The target is the GIY-YIG domain of UvrABC system protein C from Salinispora tropica: ESPGVYRFRDGTGRVIYVGKARNLRNRLNSYFADPVNLHQRTRQMVFTAESVDWISVATEVEALQQEFTEIKQYDPRFNV

The starting design is a 94-residue minibinder: MPNYFDTDFSDWSLPELRKAAAQIEMAFWDEAMLLAEAQGKTRANEDDLRALRDSFRDLSAAFRAGDAARAIAIMRKALDGLRRLKEQRRRVLQ

Predicted structure:
């Protein structure tokens, strides 16, 4: 396991989506697993993104806390 | 991922091509992430992500149109990119 938080950004550097993962590598790979069947909102986010960065944390609880903080901080347009 | 580098796709059905394309796209991203990590980074190279995003979008369009020839062309380009990423990571790890 590699718990963590990741951020997708658009071409202006603005954070457009924040997510958390129990396993960063598996979660990020899943965004690119099927070009035809991705949910429309997720596909729009992926098609807008110009960068992605991530941080590892020690636990899933820390990932959840960090995700919450970053959603409040960035107000990303693809988060609900 | 099977060894698609040596595969001739010209007789493959659209469902077979779609499965292979998904595997190629995942492998590309996986290698891009591994390359970034090998370089001590926690951010994907932006050119690599942009290439993947464009390939992903173009594959989606090709499969929706039933355009196998176009899908194969995009898959070949993605495989060429994957080979380059693997070589870059190998050099970083030397």
């Amino acid at each position: 396991e590699s718990p963590g938080v990741y951020r997708f950004r658009d071409g202006t550097g603005r954070v457009i989506y924040v997510g958390k993962a129990r396993n960063l590598r598996n979660r990020l790979n899943s965004y690119f697993a099927d070009p035809v069947n991705l949910h429309q909102r997720t596909r729009q986010m992926v098609f807008t993104a110009e960068s992605v960065d991530w941080i590892s944390v020690a636990t899933e609880v820390e990932a959840l806390q960090q995700e919450f903080t970053e959603i409040k901080q960035y107000d990303p347009r693809f988060n609900v | 991922m099977p060894n698609y580098f040596d595969t001739d796709f010209s007789d493959w059905s659209l469902p077979e091509l779609r499965k292979a394309a998904a595997q190629i796209e995942m492998a590309f991203w996986d290698e891009a992430m591994l390359l970034a990590e090998a370089q001590g980074k926690t951010r994907a190279n932006e050119d690599d992500l942009r290439a993947l995003r464009d390939s992903f979008r173009d594959l989606s369009a090709a499969f929706r149109a039933g355009d196998a020839a176009r899908a194969i062309a995009i898959m070949r380009k993605a495989l060429d990119g994957l080979r380059r990423l693997k070589e870059q990571r190998r050099r970083v790890l030397q």

The site spans a target helix bearing L24, R25, L28, N29 and F32, the loop from D34 to L38, a helix bearing R43 and F47, and the strand from E50 to W54. The binder meets this surface with its first two helices and the loop between them. All structures and outcomes described here are computed by a model that scores the interface, and none has been measured. Each variant is compared with the baseline, the best design up to that point.

## Variant 1: W29->M

The change W29->M, in binder helix 1, comes out far behind in the prediction. The tryptophan lies against target L28, N29, F32 and V52 and hydrogen-bonds to N29. With methionine, the binder cannot be placed reliably, which suggests that this baseline depends on the large ring. Tryptophan stays.

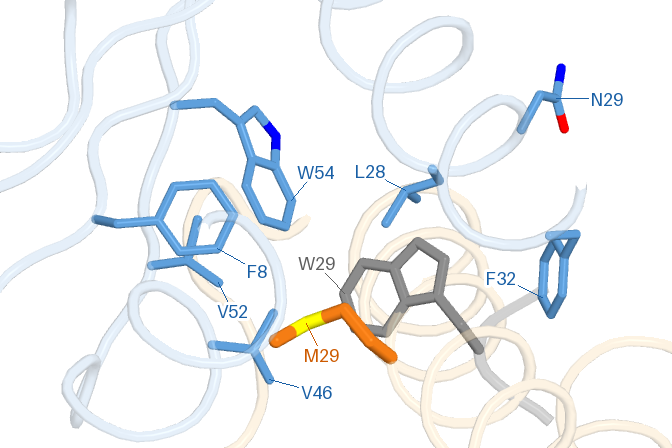
W29->M near target L28, N29, F32 and V52, with the old side chain in gray, the new one in orange and target residues in blue. Throughout, dashed lines are the polar contacts of just the one model drawn; only those that persist from model to model count as bonds in the text.

## Variant 2: M33->Y

Predicted affinity increases with M33->Y, one turn further along helix 1. Methionine touches target L24, R25, L28 and W54, and tyrosine keeps all but L24. Elsewhere, binder L59 and S60 lose contacts with target P35. The gain may therefore reflect fit, with a flat ring suiting the space between target R25 and W54. Y33 enters the baseline.

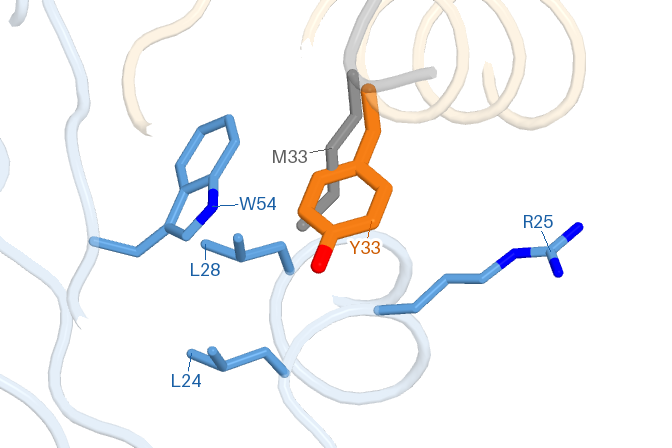
M33->Y among target L24, R25, L28 and W54.

## Variant 3: D30->W

In helix 1, D30->W is computed to be highly unfavorable and is discarded. The aspartate forms a salt bridge with target R25 and a hydrogen bond with target N29, whereas the variant yields no dependable binding geometry. Loss of the charge, the added bulk or both could be responsible.

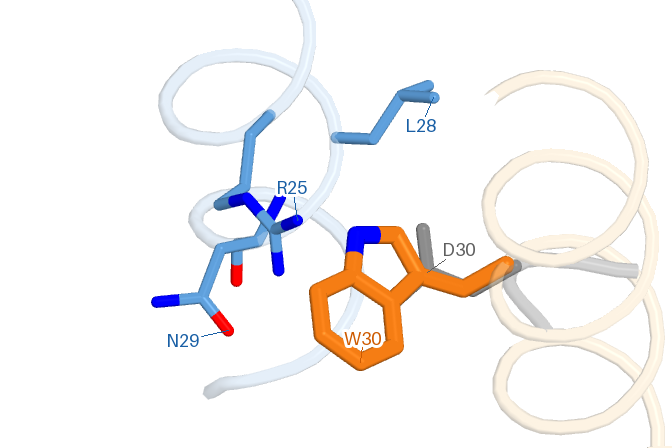
D30->W with target R25, L28 and N29, the old binder superimposed on the new pose.

## Variant 4: R57->W

R57->W, in binder helix 2, is probably inferior by the score, and the baseline stands. Either side chain rests on target F47, so the indole finds no new partner. Binder F56 loses its own contact with F47, possibly through crowding, but mixed gains and losses elsewhere leave the cause uncertain.

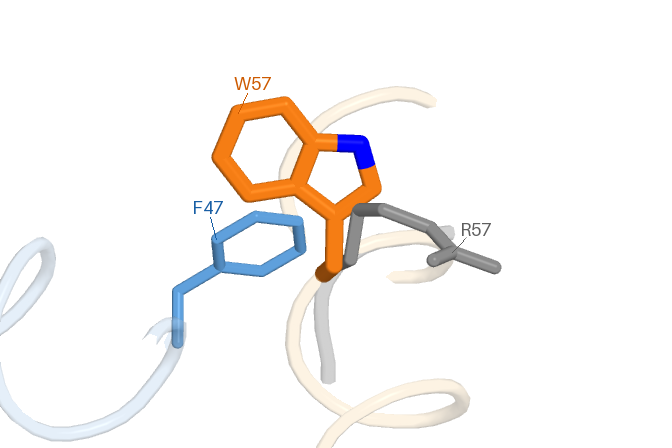
R57->W beside target F47.

## Variant 5: F56->V

Predicted affinity is essentially unchanged by F56->V in helix 2. Phenylalanine spans target F32, D34, P35, L38 and F47, while valine reaches only P35 and F47, and binder M26 picks up a contact with target F32. The full reach of the ring appears dispensable, but the change offers no advantage and is not kept.

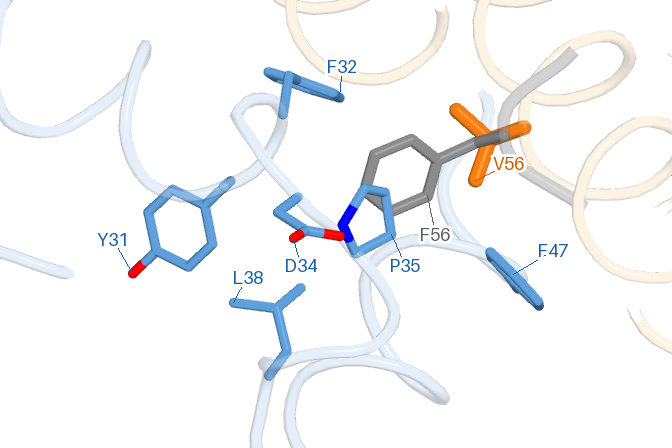
F56->V with target F32, D34, P35, L38 and F47.

## Variant 6: A22->M

The helix 1 change A22->M probably comes out behind in the prediction, so alanine remains. Both residues touch only target D34. A longer nonpolar chain may have little to offer beside an acidic loop residue, though the contacts give no clear explanation.

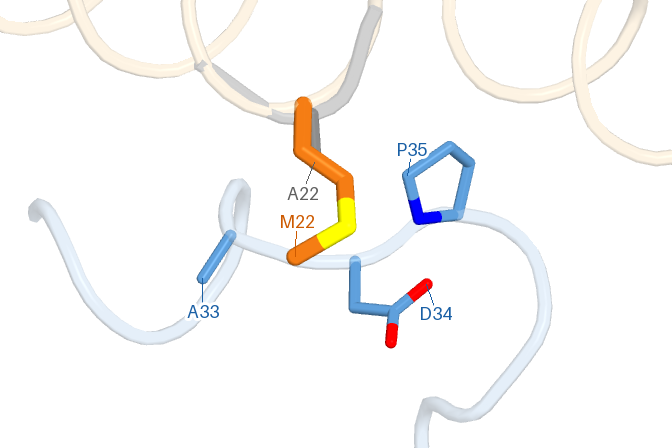
A22->M next to target A33, D34 and P35.

## Variant 7: F56->H

F56->H scores about level with the baseline, which retains phenylalanine. Like valine, histidine keeps target P35 and F47 and gives up F32, D34 and L38. That such different side chains fare alike suggests that this helix 2 position tolerates both smaller size and some polarity.

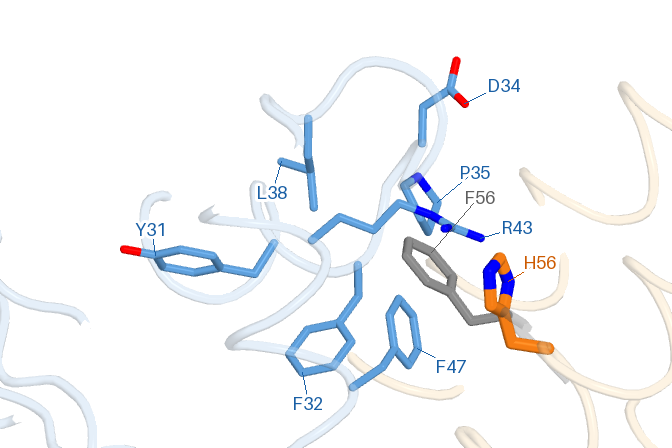
F56->H with target F32, D34, P35, L38 and F47.

## Variant 8: T42->W

Predicted affinity decreases sharply with T42->W, in the loop between the binder helices, and the change is dropped. Threonine lies against target W54, pairs with it backbone to backbone, and also hydrogen-bonds to its main chain through the hydroxyl. The variant complex is too uncertain to interpret, but an indole plausibly cannot fit where the chains approach so closely.

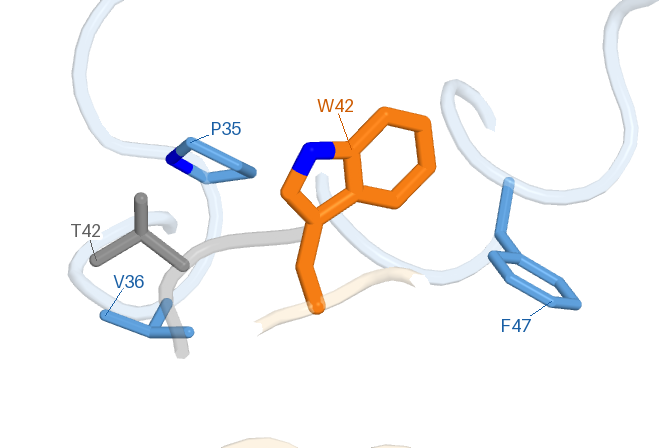
T42->W with target P35, V36 and F47, the old binder superimposed on the new pose.

## Variant 9: R18->I

R18->I, early in helix 1, is computed to be roughly neutral and is not adopted. In this baseline the arginine simply leans on target V36, and isoleucine does the same. Nonpolar contact, from either the arginine's aliphatic stem or a branched side chain, seems sufficient here.

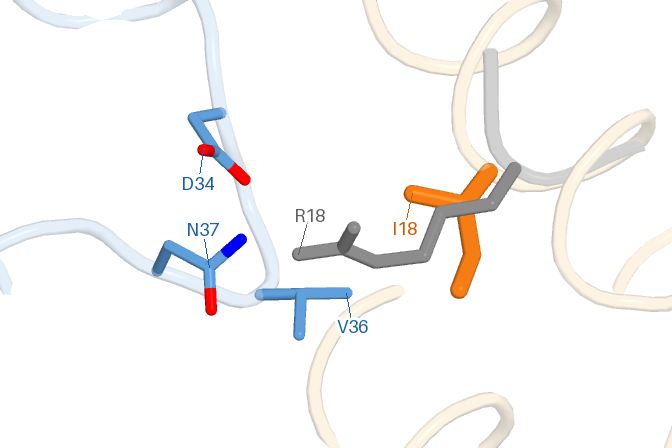
R18->I near target D34, V36 and N37.

## Variant 10: E46->H

The prediction hardly moves with E46->H, near the start of helix 2. Glutamate touches target S51, whereas histidine lies against target E50 and hydrogen-bonds to its backbone. This looks like an even exchange along the strand, and the baseline keeps glutamate.

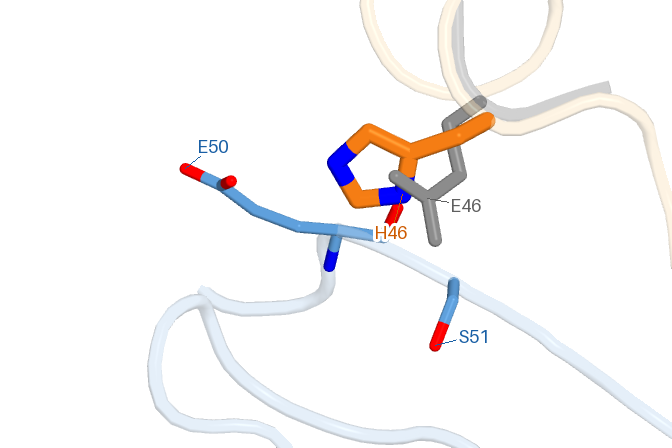
E46->H beside target E50 and S51.

## Variant 11: R57->G

R57->G comes out slightly ahead in the prediction and is carried forward. Arginine reaches from helix 2 onto target F47, which glycine only grazes. No new contact explains the gain, and glycine usually costs helix stability. Together with the probable setback from tryptophan, the result hints that bulk is unhelpful here.

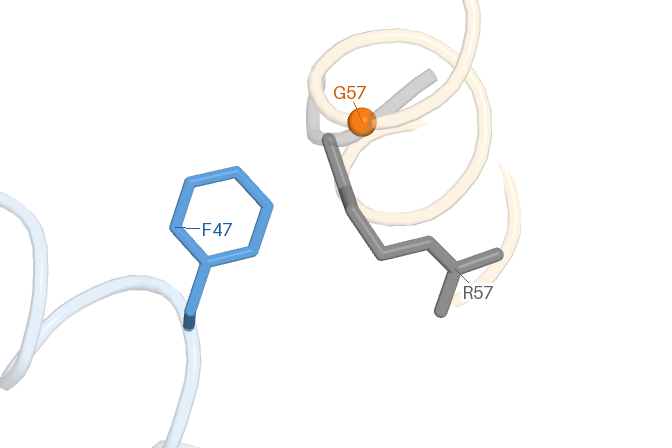
R57->G beside target F47.

## Variant 12: T42->N

The loop change T42->N leaves predicted affinity about where it was, and threonine is retained. Asparagine reproduces the packing against target W54, the backbone pairing and the side-chain hydrogen bond to the W54 main chain. A compact amide can apparently stand in for the hydroxyl.

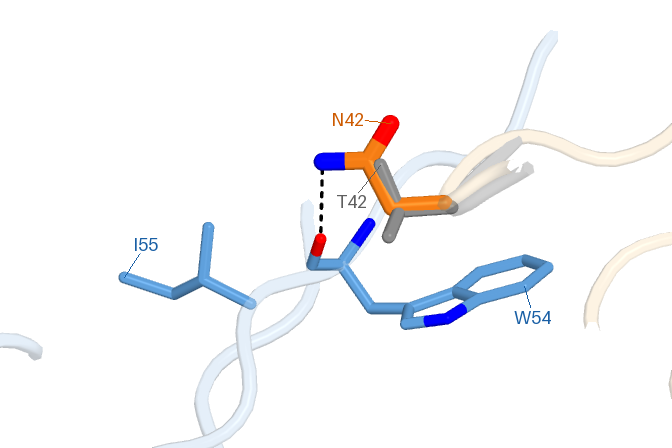
T42->N with target W54 and I55.

## Variant 13: L49->F

L49->F, in helix 2, is superior by the score and joins the baseline. Leucine contacts target F32, E50 and S51. Phenylalanine keeps E50 and S51 and, in place of F32, reaches target F8, A49 and V52, probably filling a hydrophobic recess beside the strands more completely. Elsewhere, binder L59 and S60 regain contacts with target P35, while binder W29 and D30 lose their hydrogen bonds to target N29.

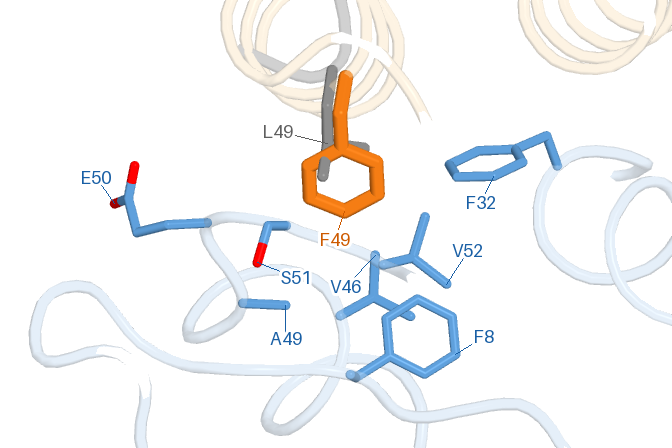
L49->F among target F8, F32, A49, E50, S51 and V52.

## Variant 14: T42->V

T42->V is computed to be unfavorable, so the loop keeps threonine. Valine has nearly the same shape and preserves the packing and backbone pairing with target W54, but its side chain cannot hydrogen-bond to that residue's main chain. Since asparagine keeps this bond and is tolerated, its loss is the likely cause, although binder contacts with target P35 and R43 also disappear.

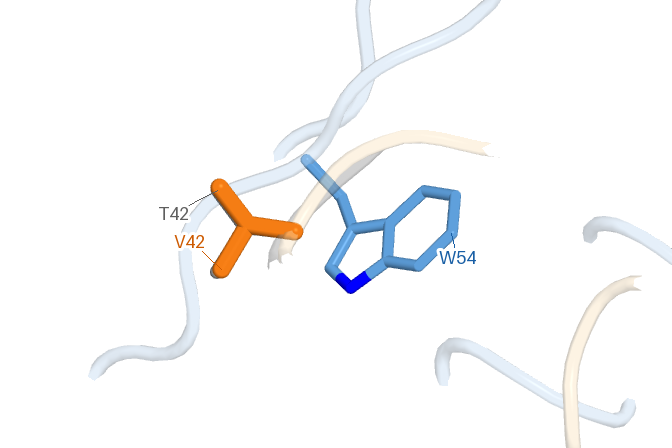
T42->V against target W54.

## Variant 15: Y33->F

With Y33->F in helix 1, the design is on a par with the baseline in the prediction. Phenylalanine keeps the tyrosine's contacts with target R25, L28 and W54 and adds L24. The earlier advantage over methionine thus seems to come from the ring, with little owed to the hydroxyl. Tyrosine stays.

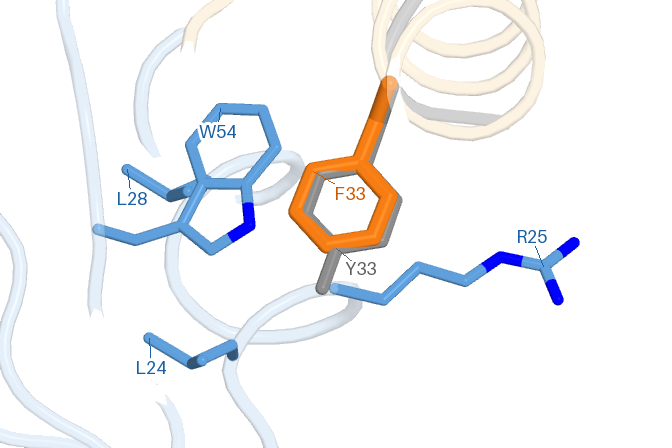
Y33->F among target L24, R25, L28 and W54.

## Variant 16: W29->M

Made on the present baseline, W29->M increases predicted affinity and is adopted. Methionine holds target L28, N29 and F32 while giving up V52 and W54. Also in helix 1, binder D30 recovers hydrogen bonding to target N29, and binder A22 meets target A33.

The same change fell far behind in the starting design, which lacks Y33, F49 and G57. Binder Y33 and F49 now bring rings to target W54 and V52, perhaps making the indole redundant and letting a flexible chain settle better. No variant isolates which difference causes the reversal.

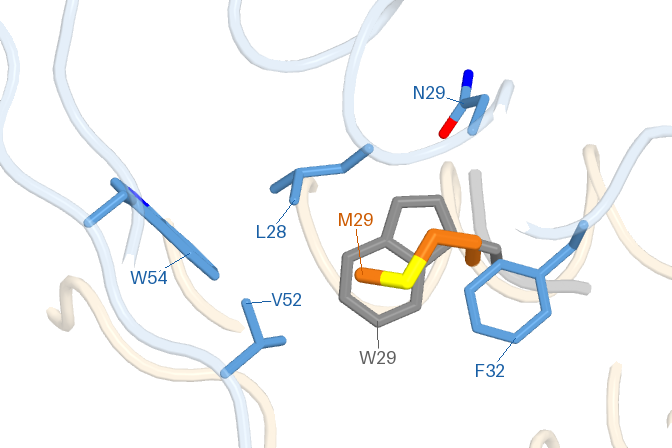
W29->M with target L28, N29, F32, V52 and W54.

## Variant 17: R64->E

The charge reversal R64->E, late in helix 2, makes no appreciable difference to the score and is not kept. Arginine hydrogen-bonds to the backbone of target V36 but sits near the like charge of target R43. Glutamate forms a salt bridge with that residue instead. Any benefit may be offset by loss of the hydrogen bond and of the bridge between binder R18 and target D34.

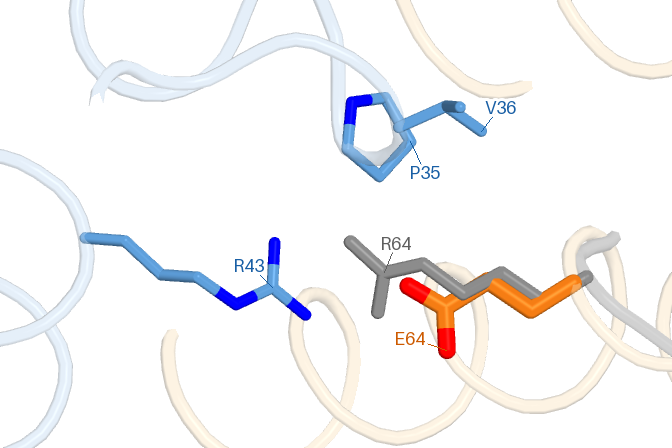
R64->E near target P35, V36 and R43.

## Variant 18: E46->R

E46->R is computed to be about neutral, leaving the baseline as it is. The glutamate's contact with target S51 is lost, and arginine only brushes target E50, forming no salt bridge despite the opposite charge. As with histidine, this helix 2 position appears to contribute little.

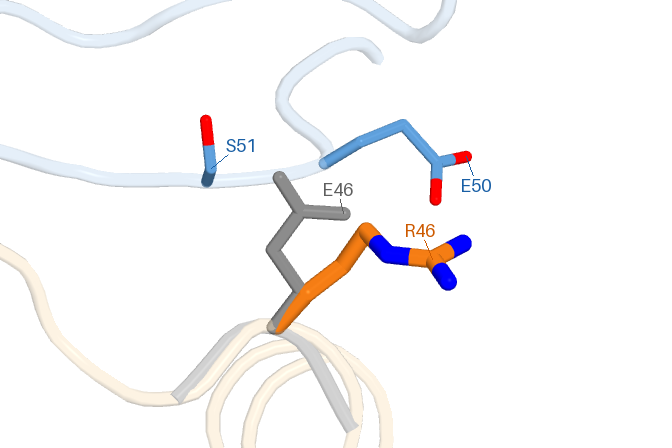
E46->R beside target E50 and S51.

## The final design and the target's preferences

The best design carries W29->M, M33->Y, L49->F and R57->G, and comes out far ahead of the start in the prediction, with a confidently modelled interface. Its sequence is: MPNYFDTDFSDWSLPELRKAAAQIEMAFMDEAYLLAEAQGKTRANEDDFRALRDSFGDLSAAFRAGDAARAIAIMRKALDGLRRLKEQRRRVLQ

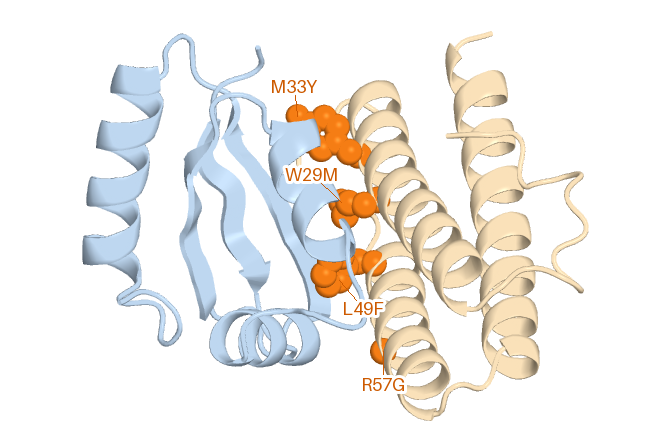
The final complex, with the target in pale blue, the binder in pale orange and side chains that differ from the start as orange spheres.

The predictions favor a hydrophobic center built on binder positions 29, 33 and 49. Position 33 suits an aromatic ring, tyrosine or phenylalanine, against target R25, L28 and W54, and position 49 suits phenylalanine reaching toward target F8 and V52. At position 29, over target L28 and F32, the choice depends on context: methionine is preferred in the final setting, but tryptophan is strongly preferred in the starting one.

Around this center, the predictions favor keeping binder D30 opposite target R25 and N29, and a compact polar residue at binder position 42, threonine or asparagine, that can hydrogen-bond to the backbone of target W54. Binder positions 18, 46, 56 and 64 tolerate the alternatives tried, and glycine has a slight edge at 57. On the same computed evidence, a binder should avoid tryptophan at 30 or 42, a nonpolar replacement such as valine at 42, and probably added bulk at 22 and 57.